# Nanobody design against a Pseudomonas antitoxin domain protein

The target is a Pseudomonas protein containing an antitoxin Xre/MbcA/ParS-like toxin-binding domain. The site is a surface of helices, short strands and loops that mixes hydrophobic and polar side chains.

Target sequence, possibly one domain of the protein: MSGEITPLRRLASGVRLGKSPNRGGVVEKDEIRGRILAREQEMLAQAKNDILGCGDFLPVNSLAQHFNVRAEILTPALVEWEVGNRIFSIEHQGCSLFPCYAFSTQAGLSPYPELKEIISILSPTKDSWSMAFWFFSPNGMLGGKRPRDLFSTDAVRVTLAAQDEVDGIIHG

Starting nanobody (VHH): QLQLVESGGGLVQAGGSLRLSCTASGSTKVMGWFRQGPGKEREFVAVIRVETGSAYYVDSVKGRFTISRDNAKNTLYLQMNSLKSEDTAVYYCAANKGRTYFMRYWGKGTRVTVSS

Here is the predicted structure of the unmutated complex.
């Protein structure tokens, strides 16, 4: 649904006690903002490419093939697990991608049980991509290790790191 | 920002039926129902994709509960038939503006009590 954009007509802002010799400041400020915004967009795109390129996130058919299960059985299970905060997914180009590291195969395919609490702690302050970045990134409370590599074997420590992350966002 | 308001809860005898409603104040892509029984954790009941109408249910309600949506009224429904005492809970509407099933917005809930 597209809205009609009615541009507000900007009145000339020349009602200033003006130092008249320099009028380039407004143009330079808009150009600087434009360059900063473009740089931020490039950094976000690169971070997403790093996550997508590491092989952690797969669409349902590839995930099913990876774990040797039927996609038609896996699809409703993924829905149930996601609505229950047992896993999360990211959206890329209209496609849902799921983290391979979230799954245990010890007694059939299912999410690691430790993941639910961590996701529940992070979810009030993080969207799906922010959550993916957190799991991917080296973490000082984990001695420089990534949450994705440690949550299933040291859930207490990773849970504390998740709580610290949320406390820092909320409280500054 | 997005507001979700549930209605339709109440007291009903076992074997009876009840229809819950949830009105959303803005557009959503995924909506669902969750419930929390006395002394229990909140659990998934049903979810629907707004665009396609694709629906998924927890096993314990399949064949008894139907999730549906009226797009013109921006309203989500849960038709609950053949109610059992274990269906007694506060029922919550939930939604996401994105396409994932990760629910970002929650209503205050509506109480359903199933008496024997």
């Amino acid at each position: 649904m597209s809205g009609e954009i009615t541009p507000l007509r900007r009145l000339a802002s020349g009602v200033r006690l003006g130092k008249s010799p320099n009028r380039g400041g407004v143009v330079e400020k808009d150009e600087i903002r434009g360059r900063i915004l473009a740089r931020e967009q490039e950094m976000l795109a690169q971070a997403k490419n790093d996550i997508l390129g590491c092989g952690d996130f797969l669409p349902v058919n590839s995930l099913a093939q990876h774990f040797n299960v039927r996609a038609e059985i896996l699809t409703p299970a993924l829905v149930e697990w996601e609505v229950g905060n047992r896993i999360f997914s990211i959206e890329h180009q209209g496609c849902s991608l799921f983290p391979c590291y979230a799954f245990s195969t010890q007694a059939g395919l299912s999410p690691y049980p430790e993941l639910k609490e961590i996701i529940s702690i992070l979810s009030p302050t993080k969207d799906s991509w922010s959550m993916a970045f957190w799991f991917f990134s080296p973490n000082g409370m984990l001695g420089g290790k990534r949450p994705r590599d440690l949550f299933s074997t040291d859930a207490v420590r990773v849970t504390l790191a998740a709580q610290d992350e949320v406390d820092g966002i909320i409280h500054g | 920002q997005l507001q979700l308001v549930e209605s339709g809860g109440g007291l009903v005898q076992a074997g009876g039926s009840l229809r819950l409603s949830c009105t959303a104040s803005g557009s959503t892509k995924v909506m669902g129902w969750f419930r929390q029984g006395p002394g229990k954790e909140r659990e998934f009941v049903a979810v629907i994709r707004v665009e396609t109408g694709s629906a998924y249910y927890v096993d314990s309600v399949k064949g008894r509960f139907t999730i549906s949506r009226d797009n013109a009224k921006n309203t989500l429904y849960l038709q609950m038939n053949s109610l059992k005492s274990e269906d007694t809970a506060v029922y919550y509407c939930a939604a996401n503006k994105g396409r994932t099933y990760f629910m970002r917005y929650w209503g205050k809930g509506t109480r359903v009590t199933v008496s024997s």

All structures and binding effects here are computed, and none is measured. Numbering runs sequentially along each chain rather than following an antibody scheme.

At the start, binder Phe34, Phe44, Tyr56 and Tyr101 cover the target helix bearing Pro76, Val79, Glu82 and Val83. Binder Arg99 pairs with target Glu91, while binder Phe102 and Arg104 lie by target Ser123. Mutations are all in the binder, and each mutant is compared with the parent, the best design so far.

1. Per the run, Val47 to Trp with Tyr56 to Met appears to compromise predicted binding severely. In the parent's framework, Val47 grazes target Val79 and Val83, and Tyr56 rests on target Pro76 and Val79. The mutant cannot be placed reliably, and neither mutation can be blamed alone.

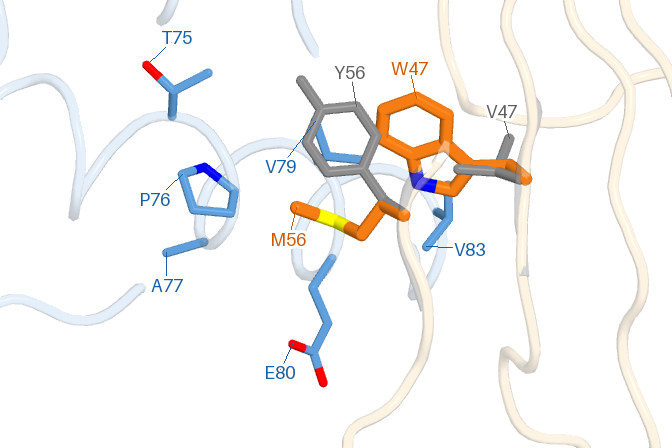
Val47 to Trp and Tyr56 to Met overlaid on the parent's pose, with old side chains gray, new ones orange, and target residues including Pro76, Val79 and Val83 blue. The close-ups each come from a single predicted structure, whose polar contacts are dashed; only those that persist from model to model count as bonds in the text.

2. Versus the parent, Thr100 to Tyr is predicted to bind far worse. This threonine in CDR3, the third binding loop, only brushes target Glu82, Ser89 and Ser128. No convincing complex emerges with tyrosine, perhaps because the ring lacks room.

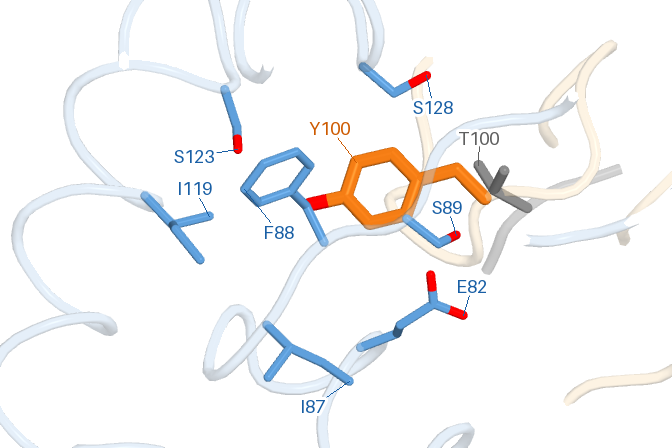
Thr100 to Tyr, near target Glu82, Phe88, Ser89 and Ser128.

3. For the Val47 to Gly mutant, predicted affinity declines sharply. The model finds no dependable binding mode, which valine's faint contact with target Val79 and Val83 hardly explains. Valine may instead support the nanobody's own framework.

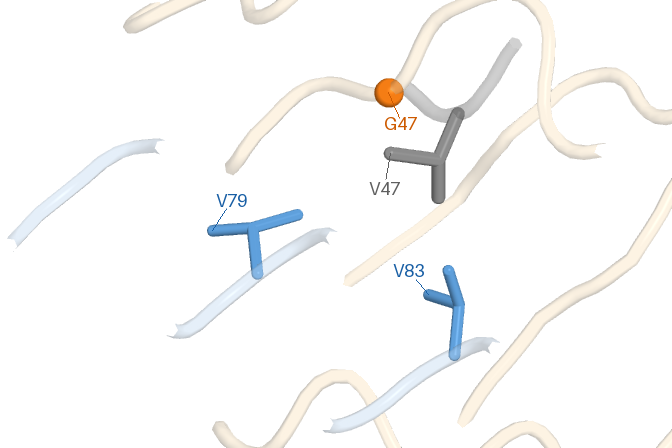
Val47 to Gly, facing target Val79 and Val83.

4. Per the model, binding after Arg99 to Leu moves neither up nor down appreciably. The salt bridge to target Glu91 gives way to a backbone hydrogen bond with that residue and packing against it and target Gly94. The exchange seems even, and the starting design remains the parent.

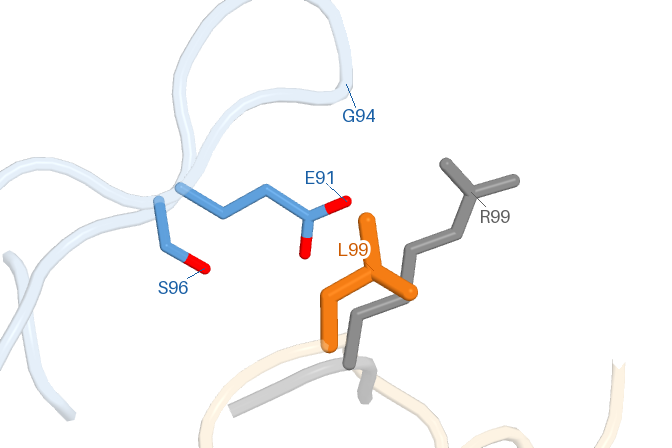
Arg99 to Leu, beside target Glu91, Gly94 and Ser96.

5. Thr100 to Val with Tyr101 to Gly appears to compromise computed binding severely. Glycine removes the ring that lies on target Val79, Glu82 and Val83, valine removes a hydroxyl, and the mutant's placement becomes uncertain. Lost packing is a plausible cause, but the mutations are not separated.

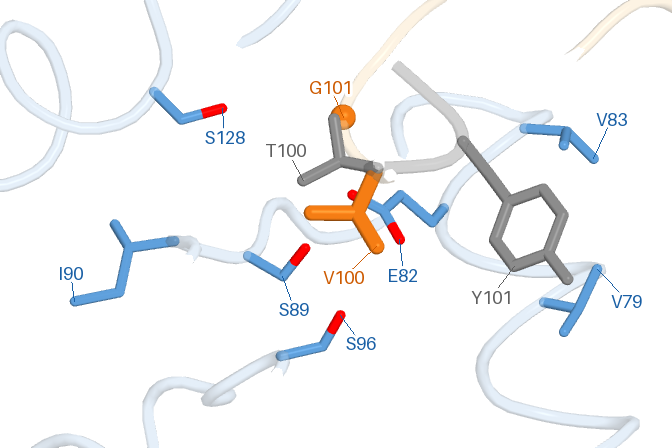
Thr100 to Val and Tyr101 to Gly overlaid on the parent's pose, with target Val79, Glu82, Val83 and Ser128.

6. Versus the parent, Phe102 to Ile is predicted to bind far better. Phenylalanine lies against target Ile119, Ser123 and Met131, whereas isoleucine settles on target Glu82 and Phe88. Binder Arg104 also gains contact with target Asp127. The smaller, branched hydrophobe may let the loop seat more comfortably. This mutant becomes the parent.

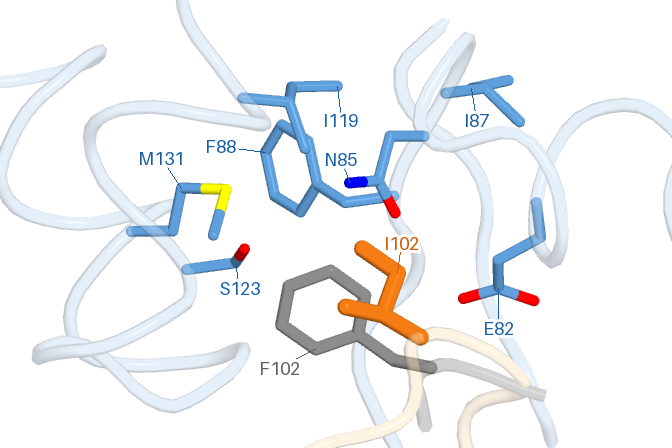
Phe102 to Ile, among target Glu82, Phe88, Ile119, Ser123 and Met131.

7. For the Thr100 to Asn mutant, predicted affinity holds about steady. Asparagine skims target Glu82, Ser89 and Ser128 just as threonine does, suggesting that another compact polar residue is tolerated. A salt bridge appears between binder Lys29 and target Glu91 without evident net benefit. Thr100 stays.

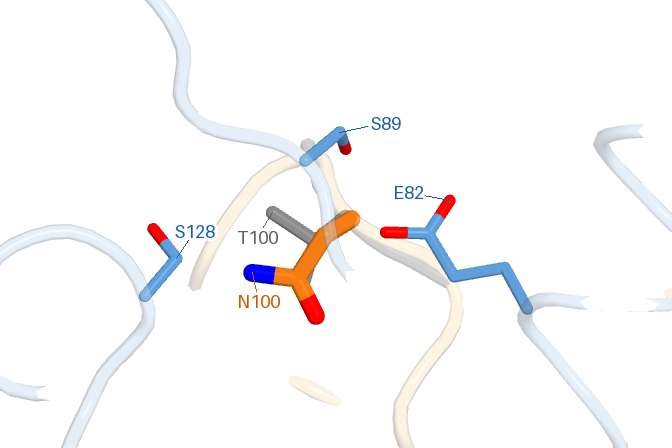
Thr100 to Asn, near target Glu82, Ser89 and Ser128.

8. Per the model, binding after Ile102 to Asp moves steeply downward. Packing against target Phe88 disappears, and aspartate only grazes target Glu82 and Ser128. Binder Arg104 loses its contact with target Asp127, although binder Arg99 gains a backbone hydrogen bond to target Glu91. A carboxylate probably fits poorly beside an aromatic ring and another acid.

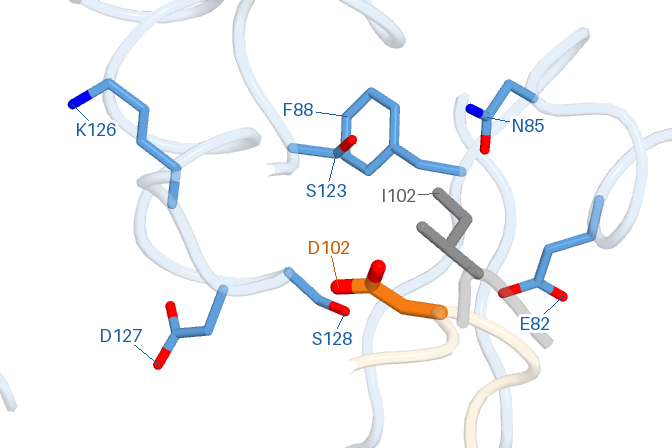
Ile102 to Asp, with target Glu82, Phe88, Asp127 and Ser128.

9. Tyr101 to Asn appears to compromise predicted binding. Asparagine hydrogen-bonds to target Glu82 through both backbone and side chain and still meets target Val83, but no longer covers target Val79. Hydrogen bonds also form from binder Arg99 to target Gly94 and from binder Thr100 to target Glu82. These polar gains apparently fail to repay the lost hydrophobic contact.

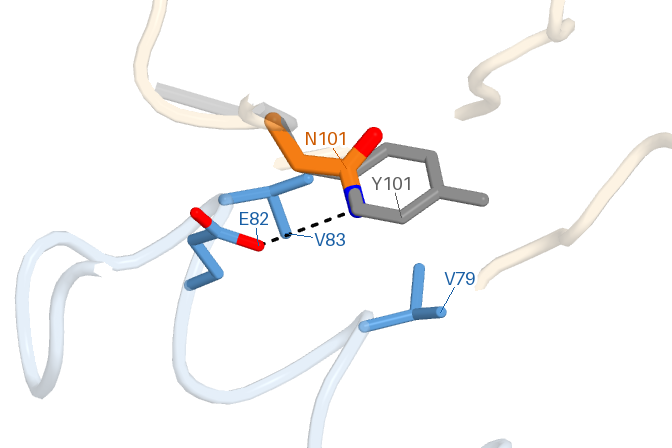
Tyr101 to Asn, against target Val79, Glu82 and Val83.

10. Versus the parent, Tyr101 to Leu is predicted to bind far better. Leucine keeps the packing against target Val79, Glu82 and Val83 and adds a backbone hydrogen bond to that glutamate. Binder Lys29 forms a salt bridge with target Glu91, and binder Arg99 hydrogen-bonds to target Glu91 and Gly94. Binder Ile102 and Arg104 give up packing against target Glu82 and Asp127, respectively. Leucine may cover the valines while letting the loop settle closer. It is carried forward with Ile102.

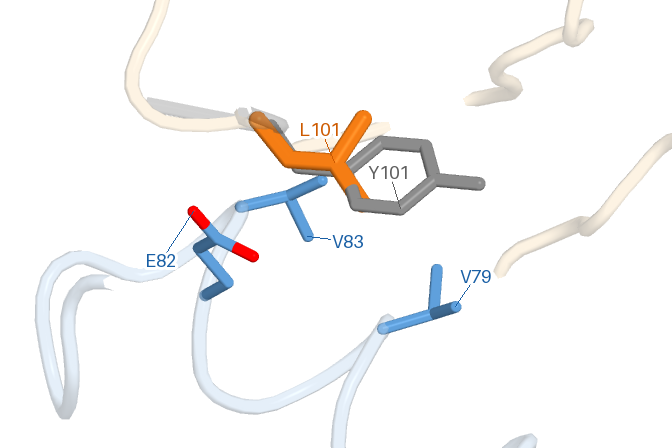
Tyr101 to Leu, against target Val79, Glu82 and Val83.

11. For the mutant combining Arg99 to His and Arg104 to Thr, predicted affinity declines. Histidine hydrogen-bonds to target Ser96 in place of target Glu91 and Gly94. Threonine loses arginine's bonds to the target backbone at Ser123 and Lys126, probably for lack of reach. Binder Lys29 loses its salt bridge, and binder Thr100 trades packing against target Ile90 for a hydrogen bond to target Glu82. Either mutation could be responsible.

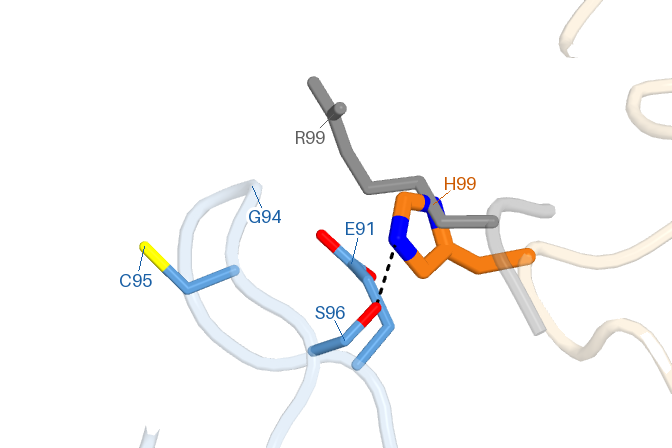
Arg99 to His, beside target Glu91, Gly94, Cys95 and Ser96.

12. Per the model, binding after Gly98 to His moves far downward. Both residues make only glancing contact with target Glu91. Binder Thr100 again swaps target Ile90 for Glu82, and binder Arg99 gains a hydrogen bond to target Ser96. These shifts do not explain so large a drop; the loop may need glycine's backbone freedom.

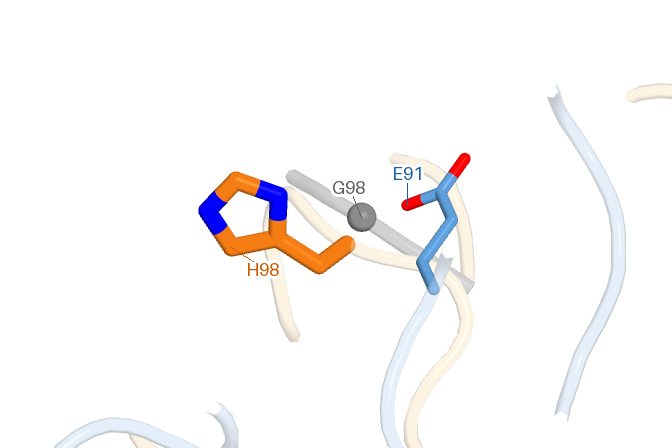
Gly98 to His, near target Glu91.

13. Ile102 to Arg appears to compromise computed binding severely. Arginine leaves target Phe88 to lie on target Met131 and hydrogen-bond with target Ser123 and the Lys126 backbone. Meanwhile, binder Lys29 loses its salt bridge and binder Arg99 its hydrogen bonds. As with aspartate, a charged residue seems a poor substitute for compact hydrophobic packing.

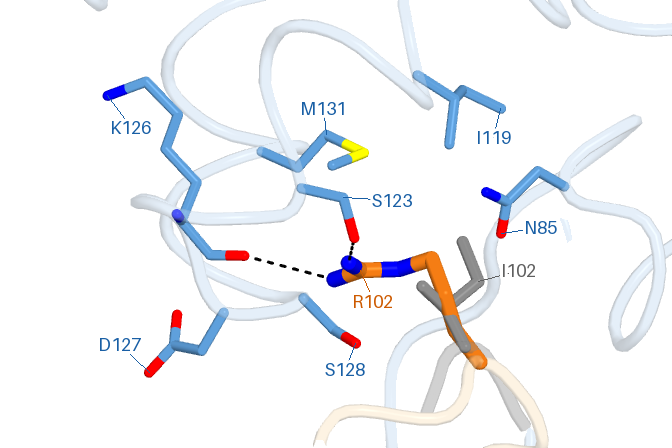
Ile102 to Arg, with target Ser123, Lys126 and Met131.

14. Versus the parent, Leu101 to Ile with Arg104 to Tyr is predicted to bind far worse. The pair alters both the residue covering target Val79 and Val83 and the one bonding to the target backbone at Ser123 and Lys126. With no trustworthy complex and neither mutation tried alone, the cause is unresolved.

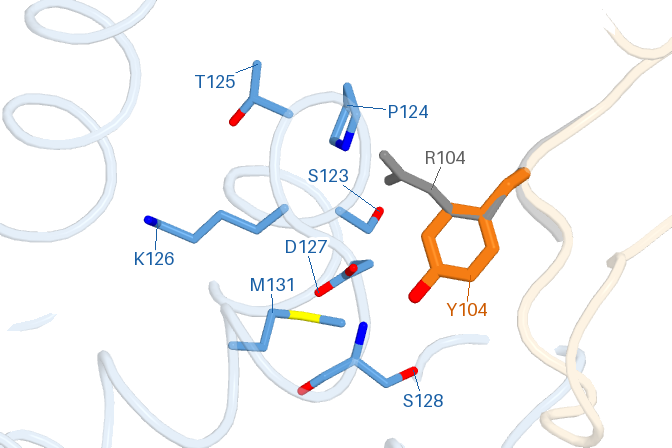
Arg104 to Tyr overlaid on the parent's pose, with target Ser123, Lys126 and Asp127.

15. For the Thr100 to Arg mutant, predicted affinity declines sharply. Threonine rests against target Ile90 in this parent, while the mutant has no reliable placement. Together with the tyrosine result, this suggests a position too cramped for large side chains.

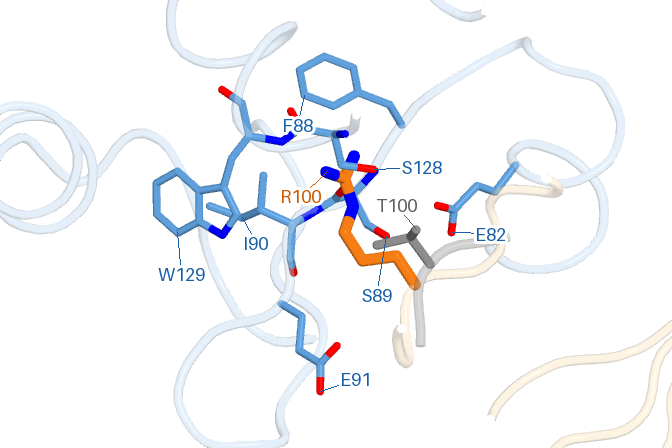
Thr100 to Arg overlaid on the parent's pose, with target Glu82, Ile90 and Ser128.

16. Per the model, binding after Arg99 to Leu with Thr100 to Ser moves upward. Leucine keeps the backbone hydrogen bond and packing with target Glu91, and contacts target Cys95 instead of Gly94. Serine gives up target Ile90 and hydrogen-bonds to target Ser128. Leu99 alone is neutral in an earlier parent, which hints at a role for serine, but the gain belongs to the pair. Both are carried forward.

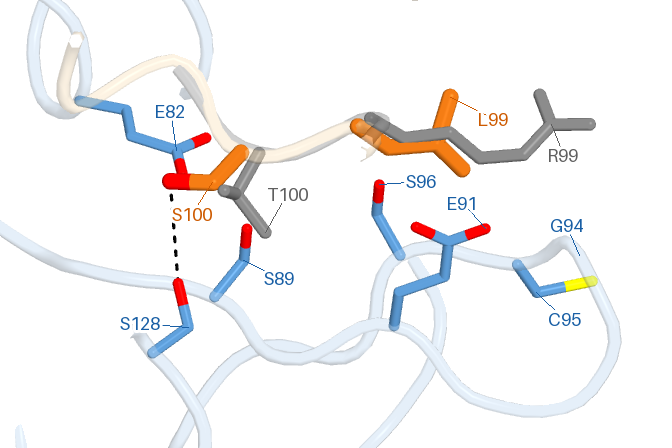
Arg99 to Leu and Thr100 to Ser, with target Glu91, Cys95 and Ser128.

17. Gly98 to Pro appears to compromise predicted binding severely. Glycine scarcely reaches target Glu91, yet the proline mutant yields no credible complex. As with histidine, the likely cost lies in loop shape, here through proline's rigid backbone.

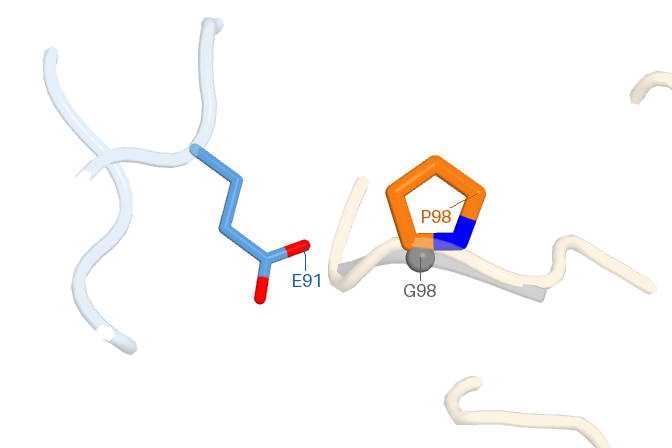
Gly98 to Pro overlaid on the parent's pose, near target Glu91.

The best design overall is mutant 16, which carries Arg99 to Leu, Thr100 to Ser, Tyr101 to Leu and Phe102 to Ile. It is predicted to bind far better than the start, and its interface is modelled with confidence.

Final sequence: QLQLVESGGGLVQAGGSLRLSCTASGSTKVMGWFRQGPGKEREFVAVIRVETGSAYYVDSVKGRFTISRDNAKNTLYLQMNSLKSEDTAVYYCAANKGLSLIMRYWGKGTRVTVSS

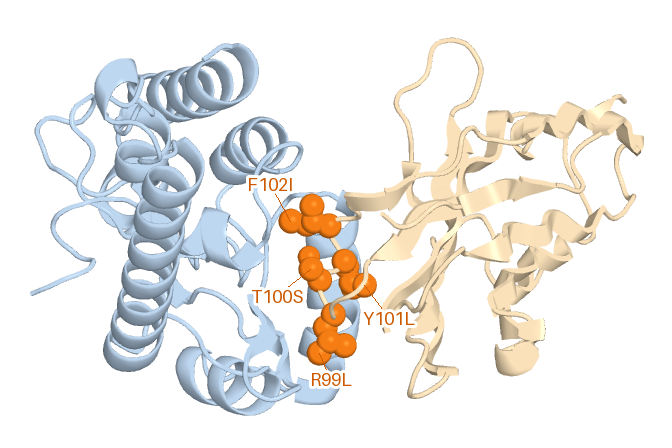
The final complex, with the target pale blue, the binder pale orange and side chains that differ from the start as orange spheres.

Against this target, the predictions favor medium-sized aliphatic side chains at the center of CDR3: Leu101 over target Val79, Glu82 and Val83, and Ile102 against target Phe88. They favor a small polar residue at binder position 100, where serine reaches target Ser128. Binder position 99 accepts leucine or arginine, either of which can bond through its backbone to target Glu91, also the partner of binder Lys29. Around this core, binder Phe34, Phe44 and Tyr56 cover the target helix and binder Arg104 holds the target backbone at Ser123 and Lys126, though none of these is tested alone.

The predictions argue against bulk at binder position 100, charge at 102, replacing Gly98 and stripping the side chain from Val47. They also disfavor trading hydrophobic contact at 101 or 102 for extra hydrogen bonds.